# A minibinder against a Nitrospira adhesin-like protein

An arginine stood on one strand of the target, a positive charge in a site otherwise rich in aromatic and aliphatic side chains. The target was a surface-adhesin protein E-like domain-containing protein from Nitrospira, possibly just one domain of it, and the binder was a helical protein of 69 residues. All structures and binding effects here were model predictions, and experiments might show otherwise.

Target sequence: MKRLLLITLLTLSSGPAYAGWVSLGGDEKLGLTIYVNPETMSRNGDQMTMWIMYDFETLQTKEAGNSFLSAKVQREYDCTKERTRLLAITKYSDKMGNGKVVFTSNFDEQEWAPVAPLTPGTIAQDLWTLACGKQ

Starting binder: DEEKELEALIENFDQFGGGIRELILSGDYKEALKELKKQIDKIKDKKDKKFFEKQYKKFEKFVKELEKQ

Folding the sequences together gives this model.
Amino acid sequence: MKRLLLITLLTLSSGPAYAGWVSLGGDEKLGLTIYVNPETMSRNGDQMTMWIMYDFETLQTKEAGNSFLSAKVQREYDCTKERTRLLAITKYSDKMGNGKVVFTSNFDEQEWAPVAPLTPGTIAQDLWTLACGKQ
Amino acid sequence: DEEKELEALIENFDQFGGGIRELILSGDYKEALKELKKQIDKIKDKKDKKFFEKQYKKFEKFVKELEKQ
Repeated sequence: MKRLLLITLLTLSSGPAYAGWVSLGGDEKLGLTIYVNPETMSRNGDQMTMWIMYDFETLQTKEAGNSFLSAKVQREYDCTKERTRLLAITKYSDKMGNGKVVFTSNFDEQEWAPVAPLTPGTIAQDLWTLACGKQ
Repeated sequence: DEEKELEALIENFDQFGGGIRELILSGDYKEALKELKKQIDKIKDKKDKKFFEKQYKKFEKFVKELEKQ
């Protein structure tokens, strides 16, 4: 009978104990928190890849059969050419990448996009700085 | 394939900030297009601007198809 209280106390923890996921902030009106995982960062010469996670407090639904609470996105940065592209996206039925995969796609043929250089203070700028060390 | 293309567009537009992801997720597509045009018009590099103008046209086409329903 003495072990039931431990479960209740653990559910009150608000720490970001999500296996190396670090919060970059988010959008309170959307109930969105954006995370990066430094352990997923992989450098090959001038190119850096990393995983980003979008985590929502409310169910996201665009069309029937497309509901999700979190998504993981893999992005590649070319730090010399200042380009970026999406490599993969996976949407999950539960928060923080848990539950069932409800959508997944790989973008092997994705065109490189220019990094948008004129939006200081955005998550995109923070991701660029993290990937390439530029300010 | 339609969802895949839309996700790629959204990820490219998210680079601008300006609440564009919020507008798209809220279904405010016309307001998202207006904000996108504003951000793209500020781009000075001709190649970069042309890339995002092409993306804008793809998104505009998607929005027009949704409006027929």

That arginine, R75, formed a salt bridge with E11 in the binder's first helix, while binder E3 and E7 paired with target K91. The second helix lay against target L30 and Y54, and the fourth met the loop around target P114. Each design was made from the best one so far, the parent, and compared with it.

## Y54 and the target's strands

The first design changed R to S at position 21, and this variant was predicted to bind worse. Binder R21, in the second helix, had lain against target Y54 and hydrogen-bonded to it. Serine made no lasting contact, probably because it was too short to reach. The salt bridge from binder E3 to target K91 also disappeared. The parent was kept.

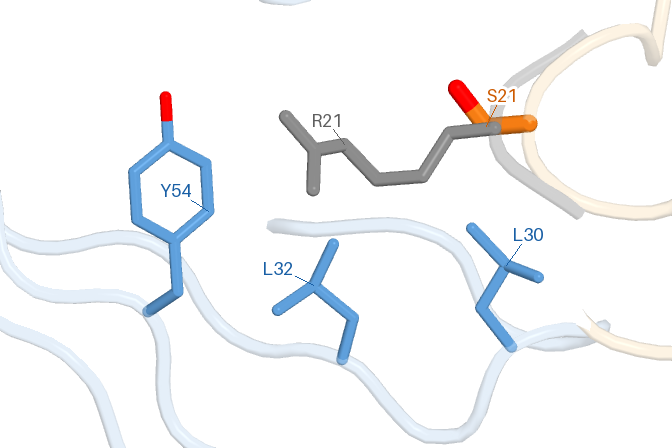
R to S at position 21 near target L30, L32 and Y54, with the old side chain gray, the new one orange and target residues blue. Throughout, dashed lines are the polar contacts of just the one model drawn; some don't hold up in repeat predictions, and the text doesn't count them.

For K to R at position 4 with E to G at position 11, the takeaway was that predicted binding held steady. Like lysine, R4 touched target F107 and hydrogen-bonded to the backbone of N106, and it added a hydrogen bond to S105. Glycine gave up the glutamate's side-chain contacts with target Y54, V73, R75 and L86, keeping only a backbone hydrogen bond to R75. Binder D14 took up a salt bridge with R75, which may have compensated. Neither change was retained.

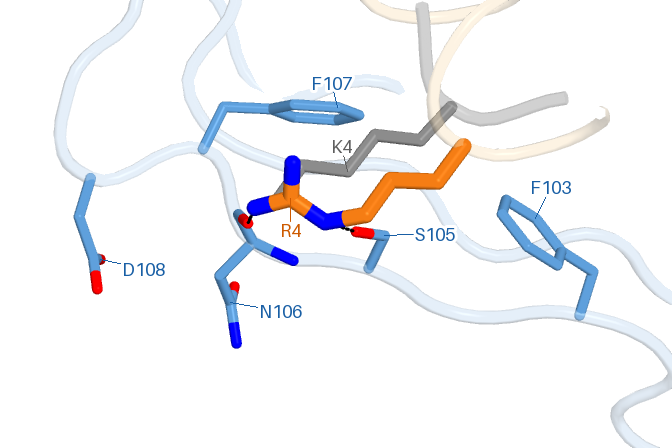
K to R at position 4, beside target S105, N106 and F107.

Where K to W at position 4 and E to Y at position 7 were made, predicted affinity fell steeply. W4 rested on target L86 and F107 but lacked the hydrogen bond to N106. Y7 still touched target I89 and K91 but could not form a salt bridge. Aromatic bulk apparently made a poor substitute for these polar links, though either change could have been responsible. Both were dropped.

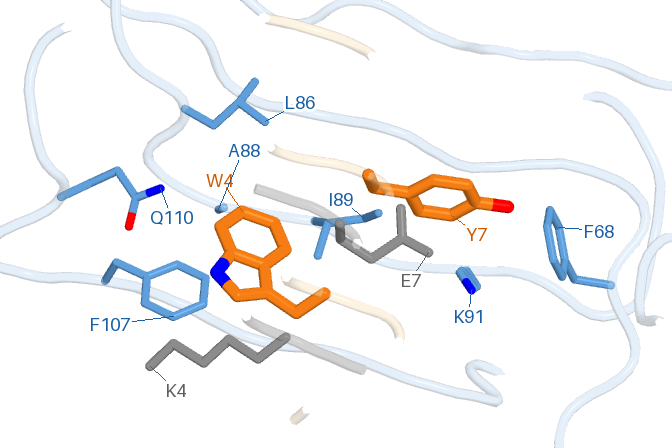
K to W at position 4 and E to Y at position 7, among target L86, I89, K91 and F107.

With E to K at position 3 and F to Y at position 16, the variant was expected to bind far worse and was discarded. Binder E3 had paired with target K91 and touched F103, while binder F16 had rested on target A116. The new complex could not be modelled reliably. Repulsion between binder K3 and target K91 was a plausible cause, but the tyrosine could not be excluded.

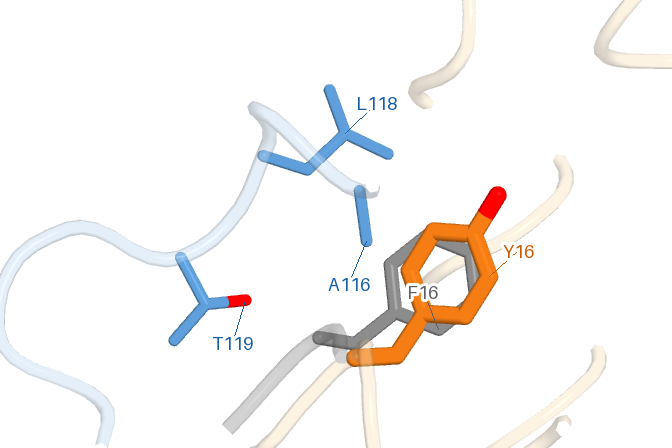
F to Y at position 16, near target A116, L118 and T119.

## The loop from E111 to T122

For F to V at position 51, the result was that predicted binding deteriorated. Binder F51, in the fourth helix, had spread across target E111, W112, A113 and P114, whereas valine reached only A113 and P114. This stretch of loop seemed to favor a broad, flat side chain. The more distant bridge from binder E3 to target K91 was also lost, and the parent stayed.

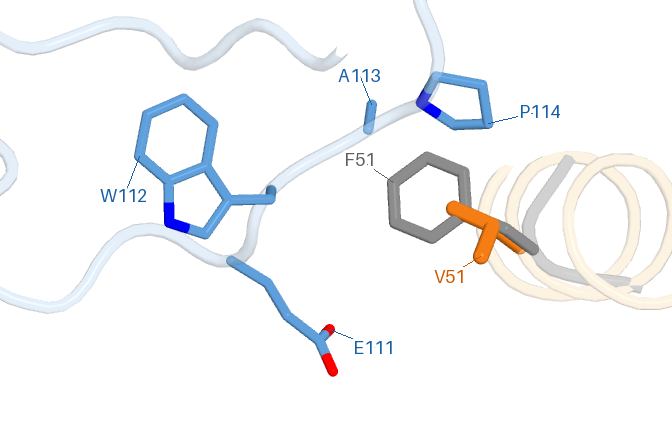
V in place of F at position 51, against target E111 through P114.

Where D to P at position 14 and F to Y at position 52 were made, predicted affinity was preserved. Binder D14 had only grazed target Y54 and A124, and proline had no consistent partner. Y52 kept the contact with target P114 and added a hydrogen bond to its backbone. Binder K54 gained a salt bridge with target E111, but binder Q15 lost its hydrogen bond to the backbone of target A116. Gains and losses may have cancelled, and the pair was set aside.

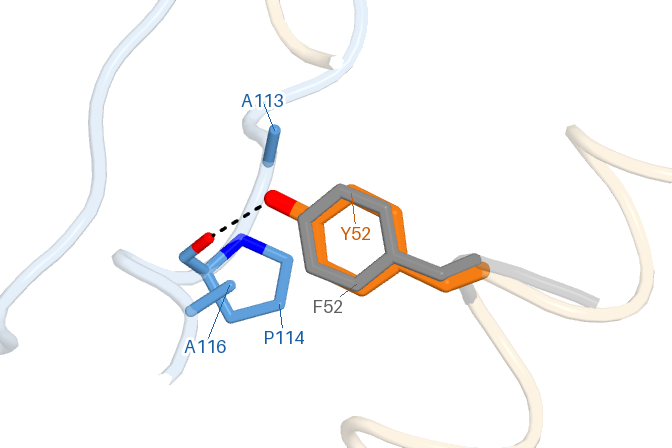
F to Y at position 52, beside target A113, P114 and A116.

The variant with E to Q at position 11 and F to R at position 51 was predicted to bind far worse. No trustworthy arrangement of the complex emerged. Glutamine removed the charge facing target R75, and arginine replaced the ring that had covered the target loop. Since glycine at 11 had been tolerated in another pairing, loss of that charge was not a sufficient explanation. Neither change went forward.

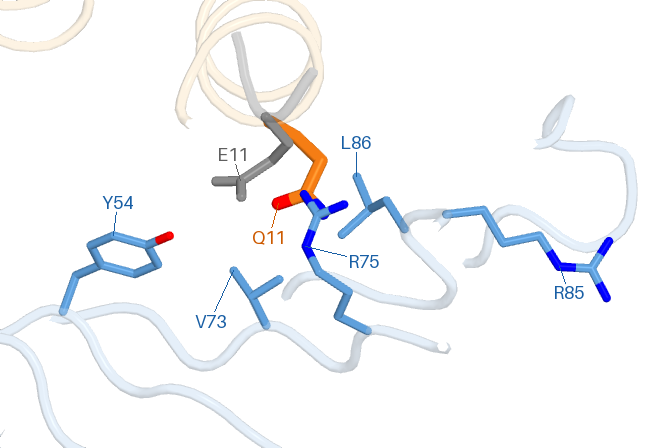
E to Q at position 11, laid onto the parent's pose near target Y54, V73, R75 and L86.

For G to Q at position 17, the upshot was that computed binding held steady. The glycine, in a binder loop, had brushed target T119 and T122. Glutamine settled against T119 and the bridge from binder K54 to target E111 appeared, while binder F16 lost touch with target A116. There was evidently room for a side chain but no clear benefit, so glycine remained.

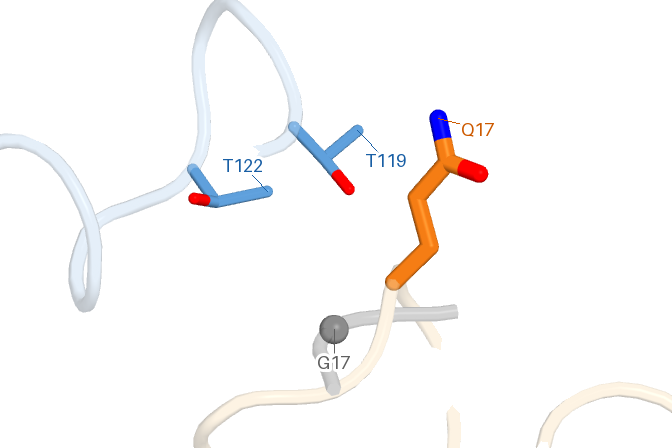
G to Q at position 17, next to target T119 and T122.

Where E to Y at position 22 and F to Y at position 51 were made, predicted affinity slipped. Binder E22 had touched target L30 and sat near the like charge of D27. Y22 removed that potential repulsion and lay against target K29 and L30. Y51, however, lost target E111 and W112, just as valine had. That parallel suggested position 51 as the cause without proving it, and both changes were dropped.

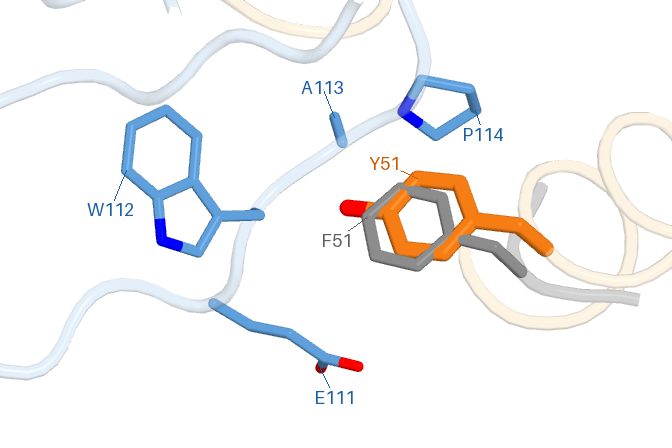
F to Y at position 51, alongside target E111 through P114.

With F to Y at position 52 and L to M at position 66, the binder was expected to bind about the same. Y52 again hydrogen-bonded to the backbone of target P114, and binder Q15 again lost its bond to target A116, suggesting an exchange. At position 66, farther along the fourth helix, leucine had made no stable contact and methionine reached target E63. The parent was unchanged.

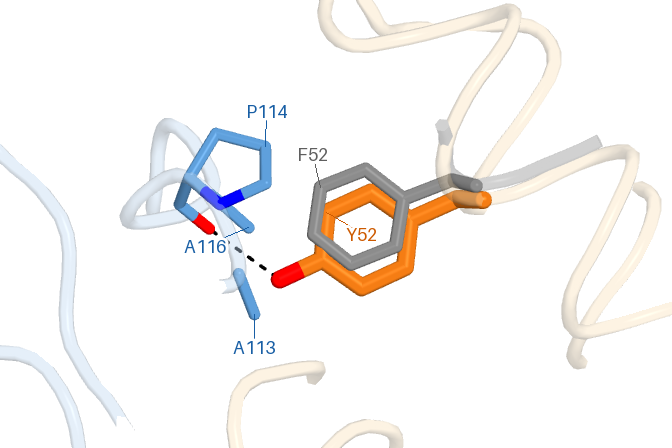
F to Y at position 52, with target A113, P114 and A116.

## The binder's first helix and its neighbours

For F to L at position 16, the takeaway was that predicted binding improved. Phenylalanine had rested on target A116, whereas leucine had no regular target partner. Binder Q15 lost its hydrogen bond to A116, and binder K54 gained the bridge to target E111. Both shifts had also occurred in designs that brought no improvement, so the contacts did not explain the gain. This design became the parent.

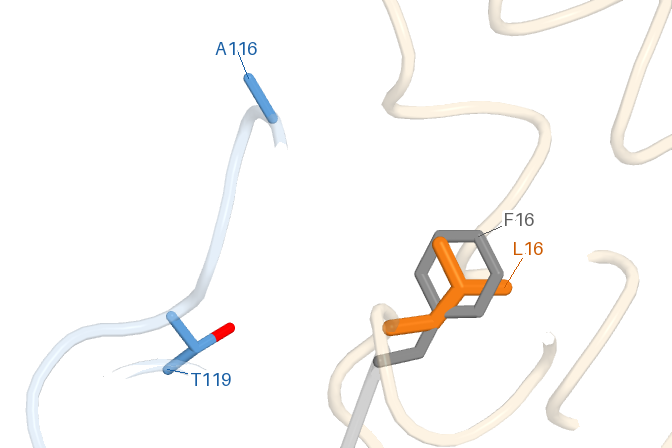
F to L at position 16, near target A116 and T119.

Where E to Q at position 3 and N to H at position 12 were made, predicted affinity declined. Q3 kept the contact with target F103 but lost G65 and the salt bridge with K91. H12 hydrogen-bonded to target Q110, which asparagine had only skimmed. Elsewhere, binder E7 lost its packing against target K91, and binder R21 its hydrogen bond to target Y54. The missing charge at 3 was a likely contributor, though it was not tested alone. The pair was rejected.

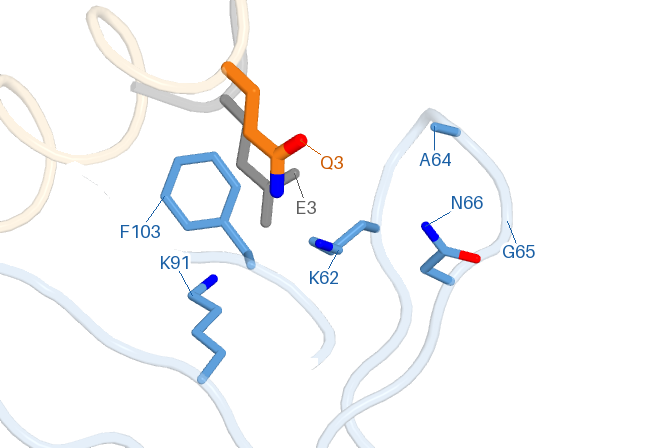
E to Q at position 3, near target G65, K91 and F103.

The variant with E to L at position 2 was predicted to bind about the same. Glutamate had made only glancing contact with target A64, and leucine made none that persisted, suggesting a position outside the working interface. A salt bridge appeared between binder E22 and target K29, but the change was not kept.

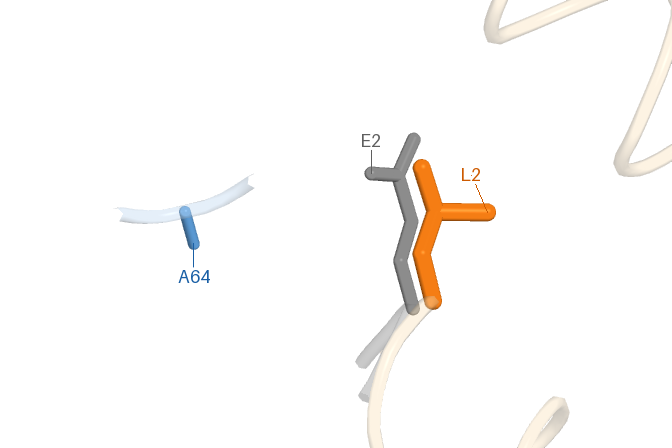
E to L at position 2, near target A64.

For Q to L at position 15 with F to Y at position 52, modelled binding held steady. Binder Q15 had rested on target T84, and leucine touched both T84 and L118. Y52 made its familiar hydrogen bond to the backbone of target P114. Binder I43 gained contact with target P117, while the bridge from binder K54 to target E111 was lost. The parent was retained.

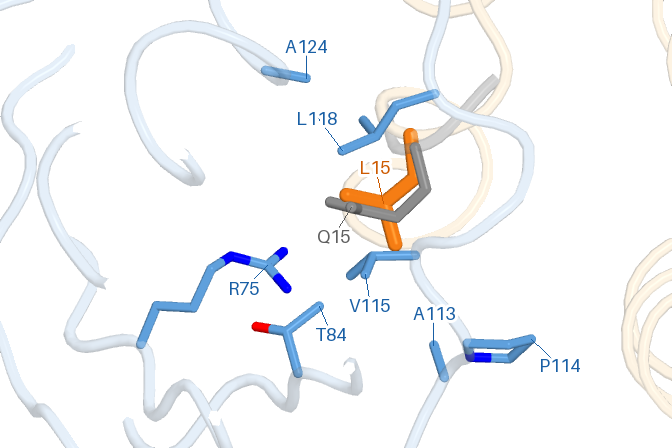
Q to L at position 15, among target R75, T84, P114 and L118.

Where E to N at position 11 and Q to K at position 15 were made, predicted affinity dropped sharply. The complex had no dependable modelled structure. Asparagine removed the charge that had paired with target R75, while lysine put a positive charge nearby, where glutamine had touched target T84. The combination may have repelled R75, and it was abandoned.

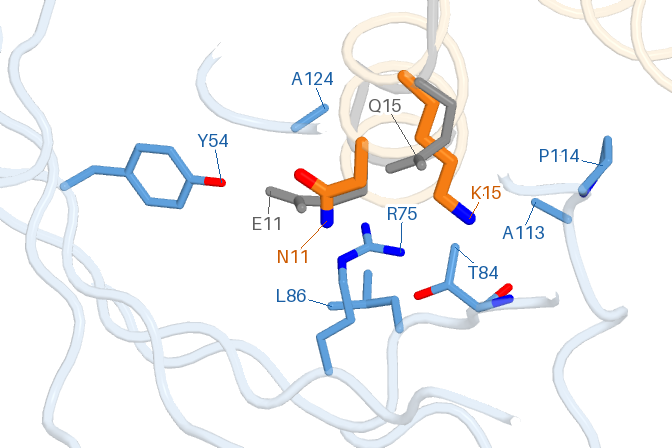
E to N at position 11 and Q to K at position 15, laid onto the parent's pose near target Y54, R75 and T84.

With Q to L at position 15 and G to L at position 18, the variant was predicted to bind better. L15 again extended the contact with target T84 to L118. In the second helix, G18 had lacked a steady partner, while L18 lightly touched target G26, D27, I34 and I123. Binder I43 and D48 gained contact with target P117, and binder R21 lost its hydrogen bond to target Y54 but gained contact with L30. Leucine may have filled space or stabilized the helix at 18, but that change was never tried alone. Both changes were carried forward.

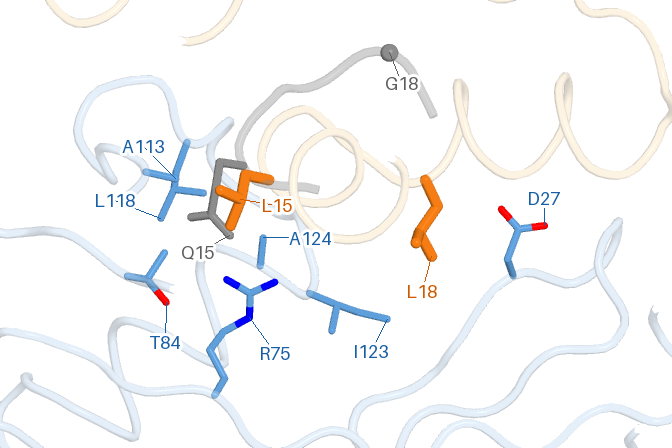
Q to L at position 15 and G to L at position 18, near target D27, T84, L118 and I123.

## The whole interface

That design was the best overall, with leucine at positions 15, 16 and 18. Its interface was modelled with confidence, and it was predicted to bind far better than the starting binder.

Final binder: DEEKELEALIENFDLLGLGIRELILSGDYKEALKELKKQIDKIKDKKDKKFFEKQYKKFEKFVKELEKQ

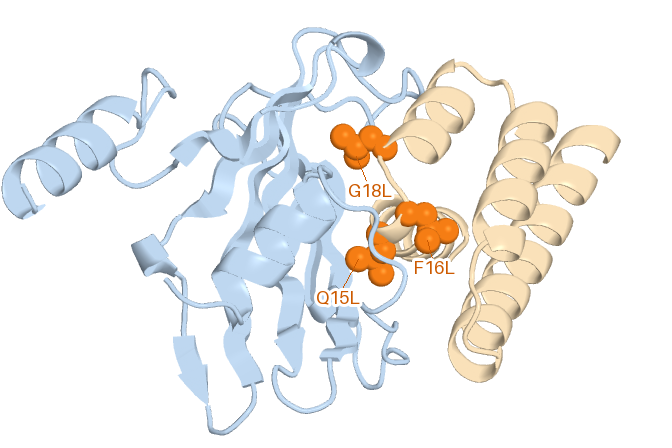
The final complex, with the target pale blue, the binder pale orange and the side chains that differ from the start as orange spheres.

The predictions favored acidic residues at binder positions 3 and 7 facing target K91, and lysine or arginine at 4 beside target N106 and F107. They also favored an acid near target R75, normally E11, although D14 appeared able to stand in. Position 21 was better served by arginine's long reach to target Y54 than by serine, even though its hydrogen bond was dispensable.

Along the target loop, the predictions favored phenylalanine at 51 and accepted phenylalanine or tyrosine at 52. Leucine was preferred at 16, and the leucines at 15 and 18 helped as a pair. The things to avoid were shrinking 21 or 51 and, on the evidence of paired changes, putting polar groups at 51, aromatics at 4 and 7 together, or positive charges near target K91 and R75. An added hydrogen bond or salt bridge was no guarantee of stronger predicted binding.